# Antibody variants against a Kitasatospora RidA family protein

The target was a RidA family protein from Kitasatospora. The site consisted mainly of two helical stretches and the loops leading into them, and the binder was an antibody Fv.

Target sequence: MTDISRISPAELHSTAGYAHITVVEAGRTAQLAGQCPLDRDEALVGEGDLFAQIDQVVANSLVALAAAGVGPDRVVRSVIYVVSDRSEVLGAAWAHLQAGPLAPAFATASTLLGVAALGYRGQLVEIDLTAALP

Starting design: VH: QVQLQQWGAGLLKPSETLSLTCAVYGGSLSNSFISWIRQPPGKGLEWIGEIDKDGRTNYNPSLKSRVTMSVDTSKNQFSLKVSSVTAADTAVYFCARAKLFQMAFDVWGKGTTVTVSS VL: QSVLTQPPSASGTPGQRVSISCSGSSSSFRRAVVWWYQQLPGTAPKLLIFANSKRPSGVPDRFSGSKSGTSASLAISGLRSEDEADYYCAAFDVNLIANVFGTGTKVTVL

Structure prediction before any mutation:
Amino acid sequence: MTDISRISPAELHSTAGYAHITVVEAGRTAQLAGQCPLDRDEALVGEGDLFAQIDQVVANSLVALAAAGVGPDRVVRSVIYVVSDRSEVLGAAWAHLQAGPLAPAFATASTLLGVAALGYRGQLVEIDLTAALP
Amino acid sequence: QVQLQQWGAGLLKPSETLSLTCAVYGGSLSNSFISWIRQPPGKGLEWIGEIDKDGRTNYNPSLKSRVTMSVDTSKNQFSLKVSSVTAADTAVYFCARAKLFQMAFDVWGKGTTVTVSS
Amino acid sequence: QSVLTQPPSASGTPGQRVSISCSGSSSSFRRAVVWWYQQLPGTAPKLLIFANSKRPSGVPDRFSGSKSGTSASLAISGLRSEDEADYYCAAFDVNLIANVFGTGTKVTVL
């Protein structure tokens, strides 16, 4: 019995792996803060290196999901912020996320944005997740 | 199913401009890039640059000063020009399509051989 | 001037396993996602592996890709004579906004 349904109507465009709609049965959710590419000491990991920063955000997101008692397969909504005005850079970030251990989080309803800046100095990426708890 | 057909001049003299065309059939290019990739005889692949349907380009920095790409949107035809050619530009030239979020070259043209005489 | 380094050649007998490495020196693509292309003699390259390890429809499961740290690998198990080809890795360099191909590996079936 599945308490999470992912729906992509044929009337909507084909996606790059995300679902157009995620439906969740009523229950508890974990609302994660936007995860940043910082280590435990608040130091930026991978300055000037988008992929190193993504790897750190992924690691931090997995830690946060585990603390909530779930894995990435329980994510029902994701938002990805990337500092860039280039579609190619956004595409590379998406491909990197799809190839990594957080990939199930991006099979759900997802939004990918290019932004002018993020909150921490030198920050190039941030990921915001919502998960359904059992 | 996208198909690519390519053509252009095959034999050039030094200092001339290489000009090739890639025509796209059978699908939408709204979120796709057309790349040009060349392969000198017996050597590996070199990415030259990419262009989208709206004419936005990115070029290999080592070739950027000599490369121009353009699109004729009414015909879905993508053009490559390489100026001031030398024998080093002798290669098979391929066009290839990548979708934005997959980033893989999933459709290739058959290649056009370009020879620059000595 | 990104470089993805591959061994220039690899060989095996039918039925054996052959592995091809791909490594980059630049920080911008060292962690990048890797694609693999097969180029049979006299033909255009063909997509073989995407997203480090995924196979497009029609690619046999004896082809597998992996990535560990800054190094990627293509393995061909159950080697067959039709696998004799050139193999290229590729990645995207986000700093140059450029696609980069590996140096290429010629696989010979003995």

All structures and outcomes were computed, and none was tested by experiment. Residues are numbered sequentially along each chain, not by an antibody scheme.

## Trial 1

Light-chain Ser28Lys + Arg31His, both in CDR-L1, was predicted to be beneficial relative to the start. Ser28 had only grazed target Phe51, whereas the longer lysine lay against target Asp49. His31 replaced arginine's salt bridge to target Asp55 with a hydrogen bond and packing, while keeping the contacts with target Phe51, Ala52 and His96. CDR-L2 also reached target Gln98 and Ala99. Both swaps were carried forward, their separate shares unknown.

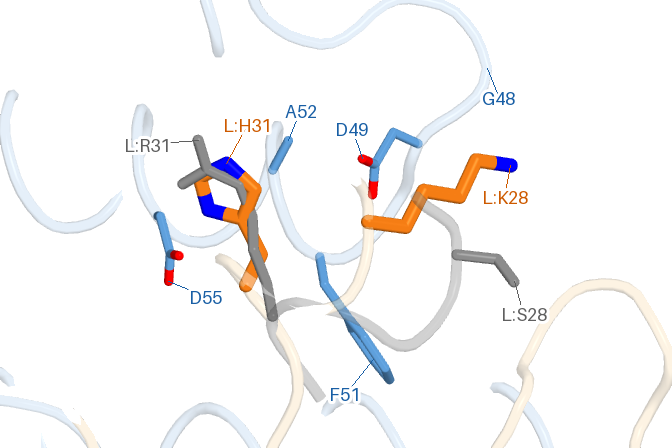
Light-chain Ser28Lys and Arg31His near target Asp49, Phe51, Ala52 and Asp55, with old side chains gray, new ones orange and target residues blue. Dashes in these pictures mark polar contacts in a single prediction; the description keeps to bonds found in a majority of the models.

## Trial 2

Heavy-chain Phe101Gln + light-chain Phe92Thr was computed to be strongly unfavorable against the best design so far. In CDR-H3, Phe101 had covered a largely nonpolar patch of target Ala16, Gly91, Trp94 and Leu112, of which glutamine retained Ala16 and Trp94. In CDR-L3, Thr92 lost the packing on target Ala92. Removing aromatic surface probably explained the decline, and the pair was dropped.

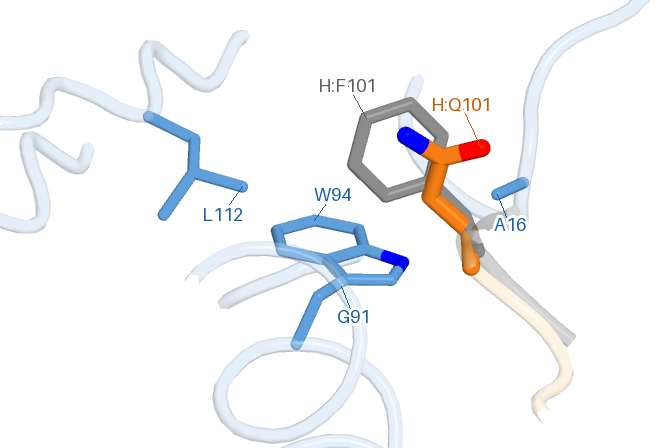
Heavy-chain Phe101Gln with target Ala16, Gly91, Trp94 and Leu112.

## Trial 3

Heavy-chain Phe101Val + light-chain His31Leu was predicted to be highly deleterious. Valine was nonpolar but no longer reached target Gly91 or Leu112, suggesting that size mattered too. Leu31 made no lasting contact where histidine had met target Phe51, Ala52, Asp55 and His96. Light-chain Arg30 picked up a salt bridge to target Asp55, but the CDR-L2 contacts with target Gln98 and Ala99 disappeared. Neither swap was kept.

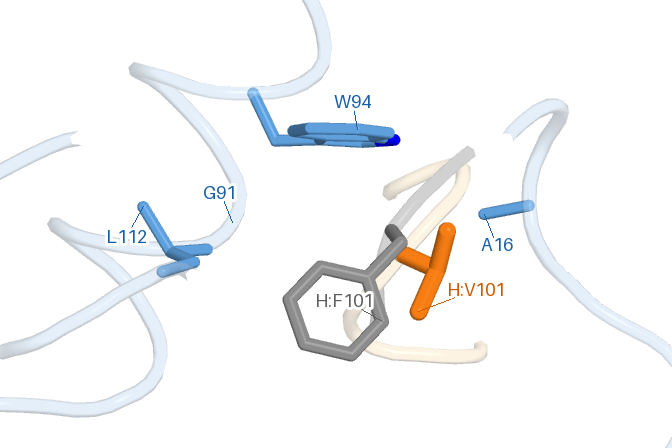
Heavy-chain Phe101Val beside target Ala16, Gly91, Trp94 and Leu112.

## Trial 4

Heavy-chain Phe33Lys + light-chain Phe92Trp was computed to be unfavorable and was set aside. Lys33, in CDR-H1, exchanged ring packing on target Glu88 for a salt bridge. Trp92 kept target Ala92 and added Glu88. These apparently useful contacts did not explain the result, although an exposed salt bridge often barely repays the cost of stripping water from its charges.

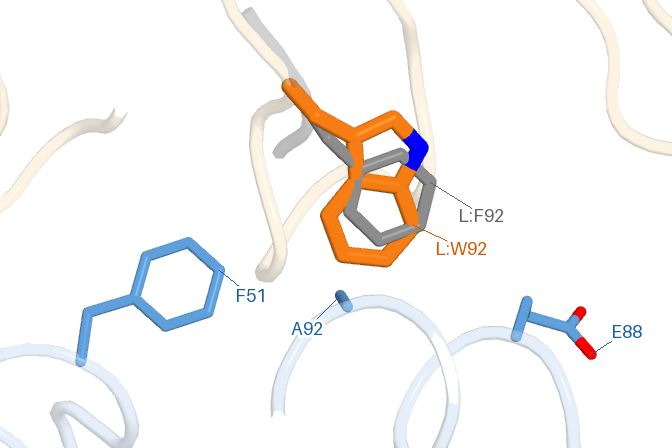
Light-chain Phe92Trp with target Phe51, Glu88 and Ala92.

## Trial 5

A strongly deleterious effect was predicted for heavy-chain Met103Tyr + light-chain Lys28Asn. The CDR-H3 methionine had rested on target Gly91 and Ala92, but tyrosine merely brushed target Glu88, perhaps because a rigid ring fitted the helix less well than a flexible chain. Asn28 kept little contact with target Asp49, and heavy-chain Asn58 lost its hydrogen bonds to target Arg86 and Glu88. Both swaps were discarded.

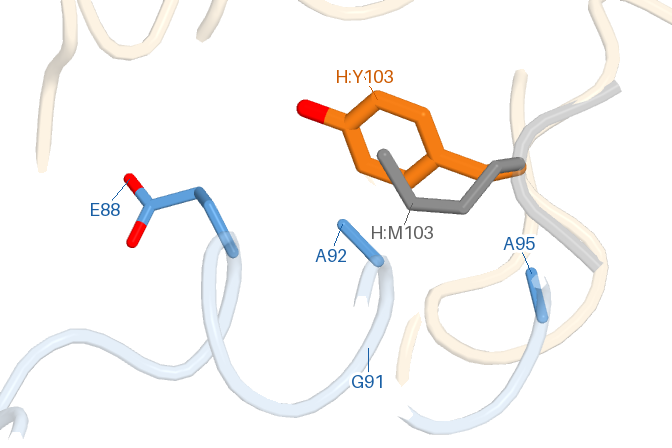
Heavy-chain Met103Tyr near target Glu88, Gly91, Ala92 and Ala95.

## Trial 6

Heavy-chain Asn58Asp + light-chain Lys28Thr was computed to be unfavorable. The neutral Asn58 amide in CDR-H2 had hydrogen-bonded to both target Arg86 and Glu88. Aspartate formed a salt bridge with the first but put negative charge beside the second, which may have offset the gain. Thr28 only skimmed target Asp49, where lysine had packed. The best design so far was unchanged.

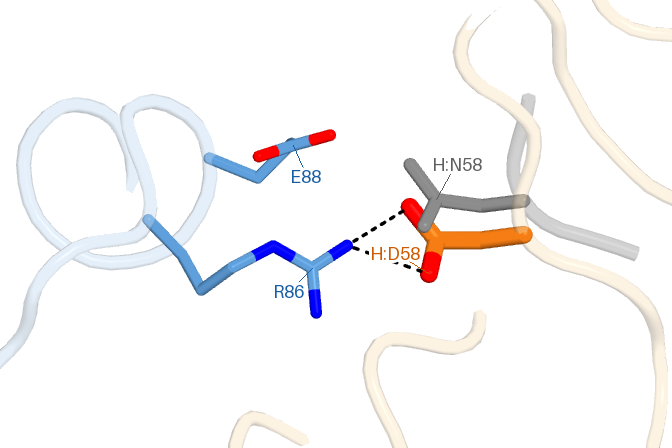
Heavy-chain Asn58Asp with target Arg86 and Glu88.

## Trial 7

For heavy-chain Lys99His + light-chain His31Tyr, the prediction was strongly unfavorable. Neither residue at CDR-H3 position 99 touched the target consistently. Tyr31 preserved histidine's packing and its backbone hydrogen bond to target His96, but lost the hydrogen bond to target Asp55. That small difference hardly explained so large a decline, and an indirect effect on CDR-H3 shape remained possible. The pair was not retained.

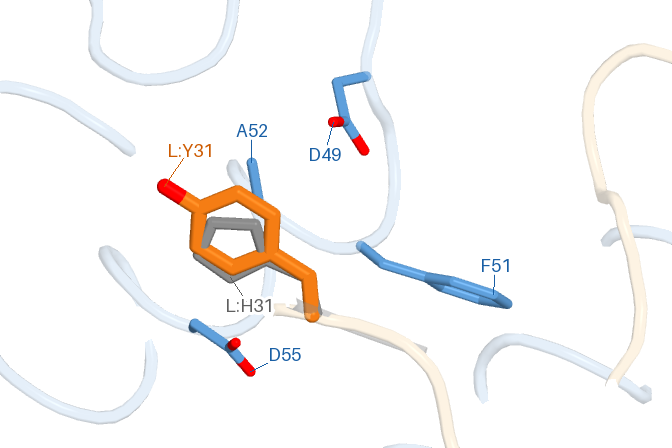
Light-chain His31Tyr beside target Asp49, Phe51, Ala52 and Asp55.

## Trial 8

Heavy-chain Leu100Thr + light-chain Val94His was predicted to be deleterious. Thr100 in CDR-H3 stayed on target Ser87 but left Gly91. His94 in CDR-L3 added packing on target Asp49 and a hydrogen bond to the Leu50 backbone, while giving up Val89. Heavy-chain Asn58 also lost its hydrogen bonds. The losses apparently outweighed the new contacts, and neither swap went forward.

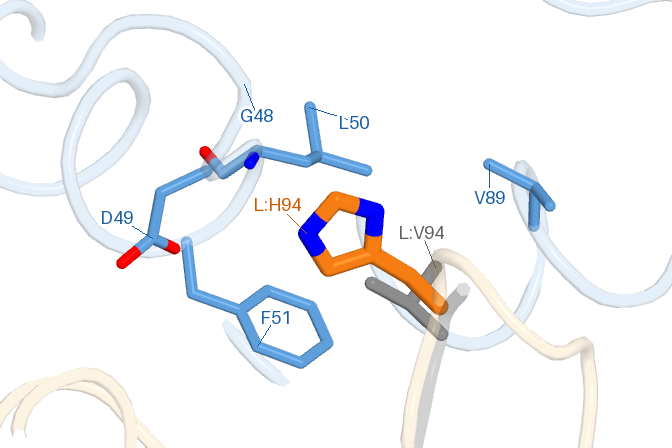
Light-chain Val94His with target Asp49, Leu50, Phe51 and Val89.

## Trial 9

Light-chain Lys28His + Val94Tyr was computed to be unfavorable and was dropped. His28 kept the packing on target Asp49 and added a hydrogen bond to it. Tyr94 still met target Leu50 and Phe51 but not Val89. A bulky ring may have suited this nonpolar spot less well than compact valine.

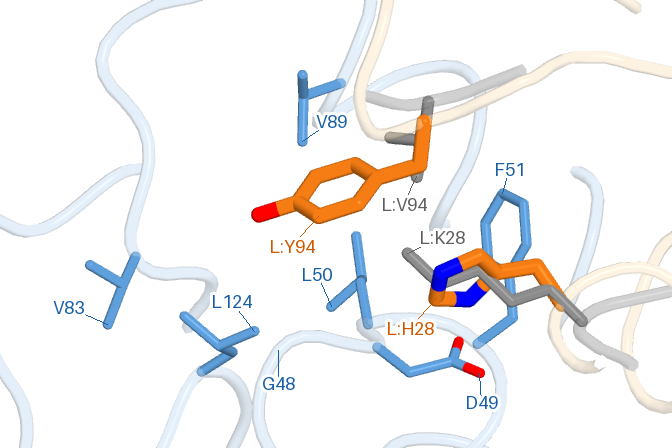
Light-chain Lys28His and Val94Tyr near target Asp49, Leu50, Phe51 and Val89.

## Trial 10

Heavy-chain Phe101Thr + light-chain Phe92Arg was predicted to be severely deleterious. Small, polar Thr101 retained only target Ala16, losing Gly91, Trp94 and Leu112. Arg92 made only glancing contacts where phenylalanine had packed on target Ala92. Heavy-chain Leu100 and Met103 also lost some packing on that helix, consistent with the aromatic rings supporting their neighbors. Both phenylalanines stayed.

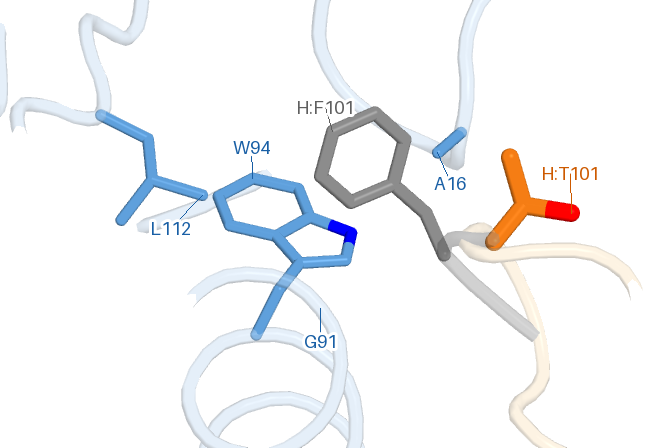
Heavy-chain Phe101Thr with target Ala16, Gly91, Trp94 and Leu112.

## Trial 11

An unfavorable effect was computed for heavy-chain Leu100Tyr + light-chain Val94Leu. Tyr100 scarcely met target Ser87 and Gly91, on which leucine had rested. Leu94 matched valine's contacts with target Leu50, Phe51 and Val89. Heavy-chain Phe33 lost its packing on target Glu88, and Asn58 its hydrogen bond to it. The visible losses thus lay in the heavy chain, though either swap could have caused them. Neither was adopted.

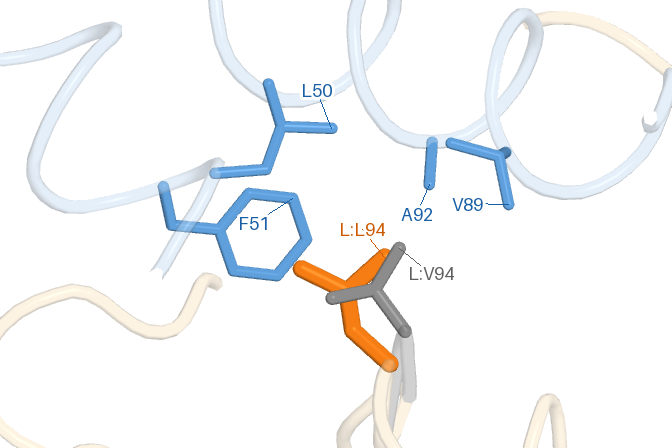
Light-chain Val94Leu beside target Leu50, Phe51, Val89 and Ala92.

## Trial 12

Light-chain Val33Leu + Val94Pro was predicted to be beneficial. In CDR-L1, the longer Leu33 added target Ala95 to valine's contacts with His96 and Ala99. Pro94 held target Leu50 and Phe51 without Val89, and its ring may have stiffened CDR-L3. Target Glu88 gained packing from heavy-chain Met103 and light-chain Phe92, and light-chain Lys28 hydrogen-bonded to the target Gly48 backbone. The gain came despite lost hydrogen bonds to target Arg86 and His96. Both swaps joined the best design so far.

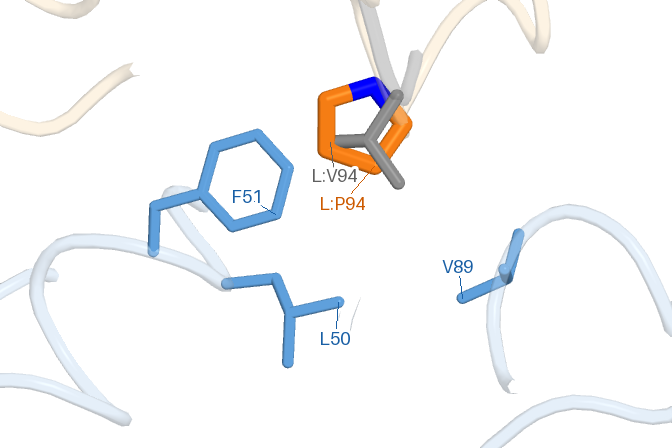
Light-chain Val94Pro with target Leu50, Phe51 and Val89.

## Trial 13

Heavy-chain Glu50His + light-chain His31Phe was predicted to be neutral. In CDR-H2, His50 replaced a like-charge approach to target Glu88 with a hydrogen bond. Phe31 still lay on target Phe51 and Ala52 but could not hydrogen-bond to Asp55. A gain and a loss may have cancelled, or both may have mattered little. The swaps were not carried forward.

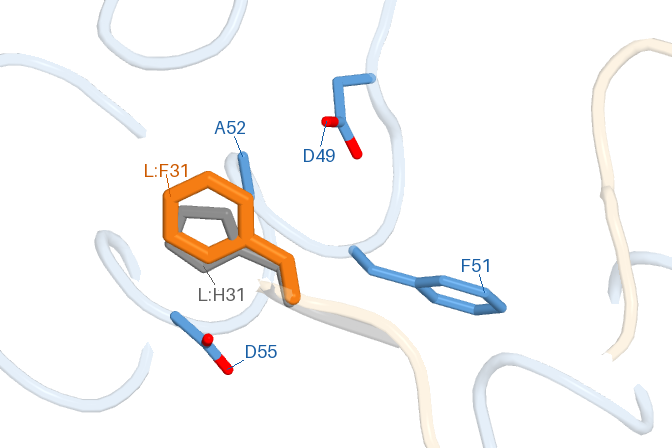
Light-chain His31Phe near target Asp49, Phe51, Ala52 and Asp55.

## Trial 14

Heavy-chain Asn58Ser + Leu100Gln was computed to be favorable. By then Asn58 only grazed target Arg86 and Glu88, as did serine. Gln100 gave up target Gly91 but stayed on Ser87 and hydrogen-bonded to its backbone, which leucine's side chain could not do. Heavy-chain Arg56 gained a hydrogen bond to the target Asp85 backbone and packing on Arg86. Either swap could have driven the improvement, and both were kept.

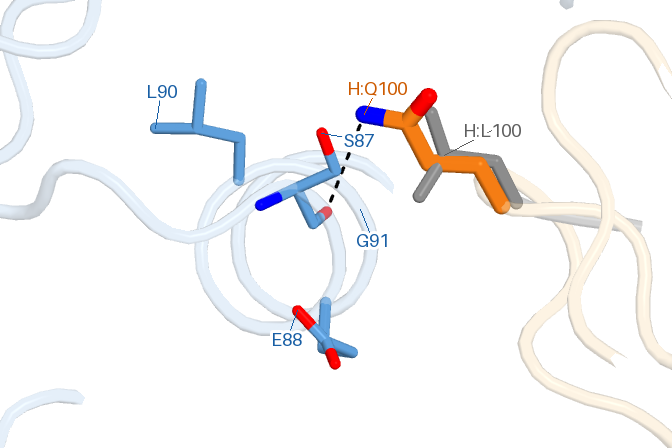
Heavy-chain Leu100Gln with target Ser87, Glu88, Leu90 and Gly91.

## The resulting design

The best design overall carried heavy-chain Asn58Ser + Leu100Gln and light-chain Ser28Lys + Arg31His + Val33Leu + Val94Pro. It was computed to be far more favorable than the start, with a confidently predicted interface.

Final sequence: VH: QVQLQQWGAGLLKPSETLSLTCAVYGGSLSNSFISWIRQPPGKGLEWIGEIDKDGRTSYNPSLKSRVTMSVDTSKNQFSLKVSSVTAADTAVYFCARAKQFQMAFDVWGKGTTVTVSS VL: QSVLTQPPSASGTPGQRVSISCSGSSSKFRHALVWWYQQLPGTAPKLLIFANSKRPSGVPDRFSGSKSGTSASLAISGLRSEDEADYYCAAFDPNLIANVFGTGTKVTVL

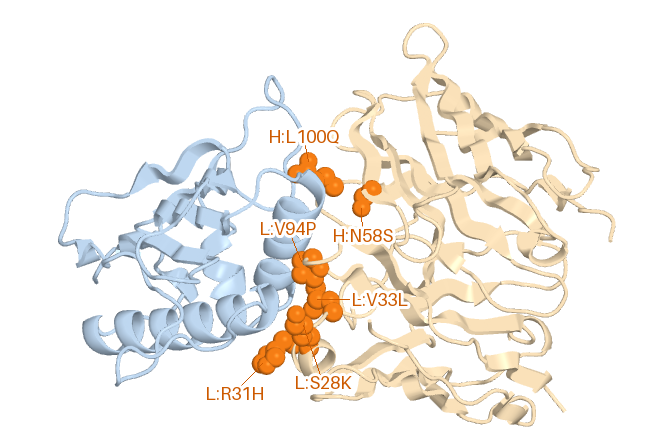
The whole final complex, with the target pale blue, the binder pale orange and side chains differing from the start as orange spheres.

## What this target wants from a binder

Because swaps came in pairs, these preferences are inferences. The predictions favored nonpolar packing along the helix running from target Ser87 to Ala99: phenylalanine at heavy-chain 33 and 101 and light-chain 92, flexible methionine at heavy-chain 103, and leucine at light-chain 33. Against target Leu50 and Phe51, they favored a compact residue, proline in the best design, at light-chain 94.

Around that packing, they favored hydrogen bonds from light-chain His31 to target Asp55, and from light-chain Lys28 and heavy-chain Arg56 and Gln100 to the target backbone. Heavy-chain 58 fared best small and uncharged.

The predictions weighed most consistently against shrinking heavy-chain Phe101 or replacing light-chain Phe92. They also disfavored designs with tyrosine at heavy-chain 100 or 103, leucine or tyrosine at light-chain 31, larger residues at light-chain 94, or an added acid beside target Glu88. A new salt bridge was no guarantee of better predicted binding.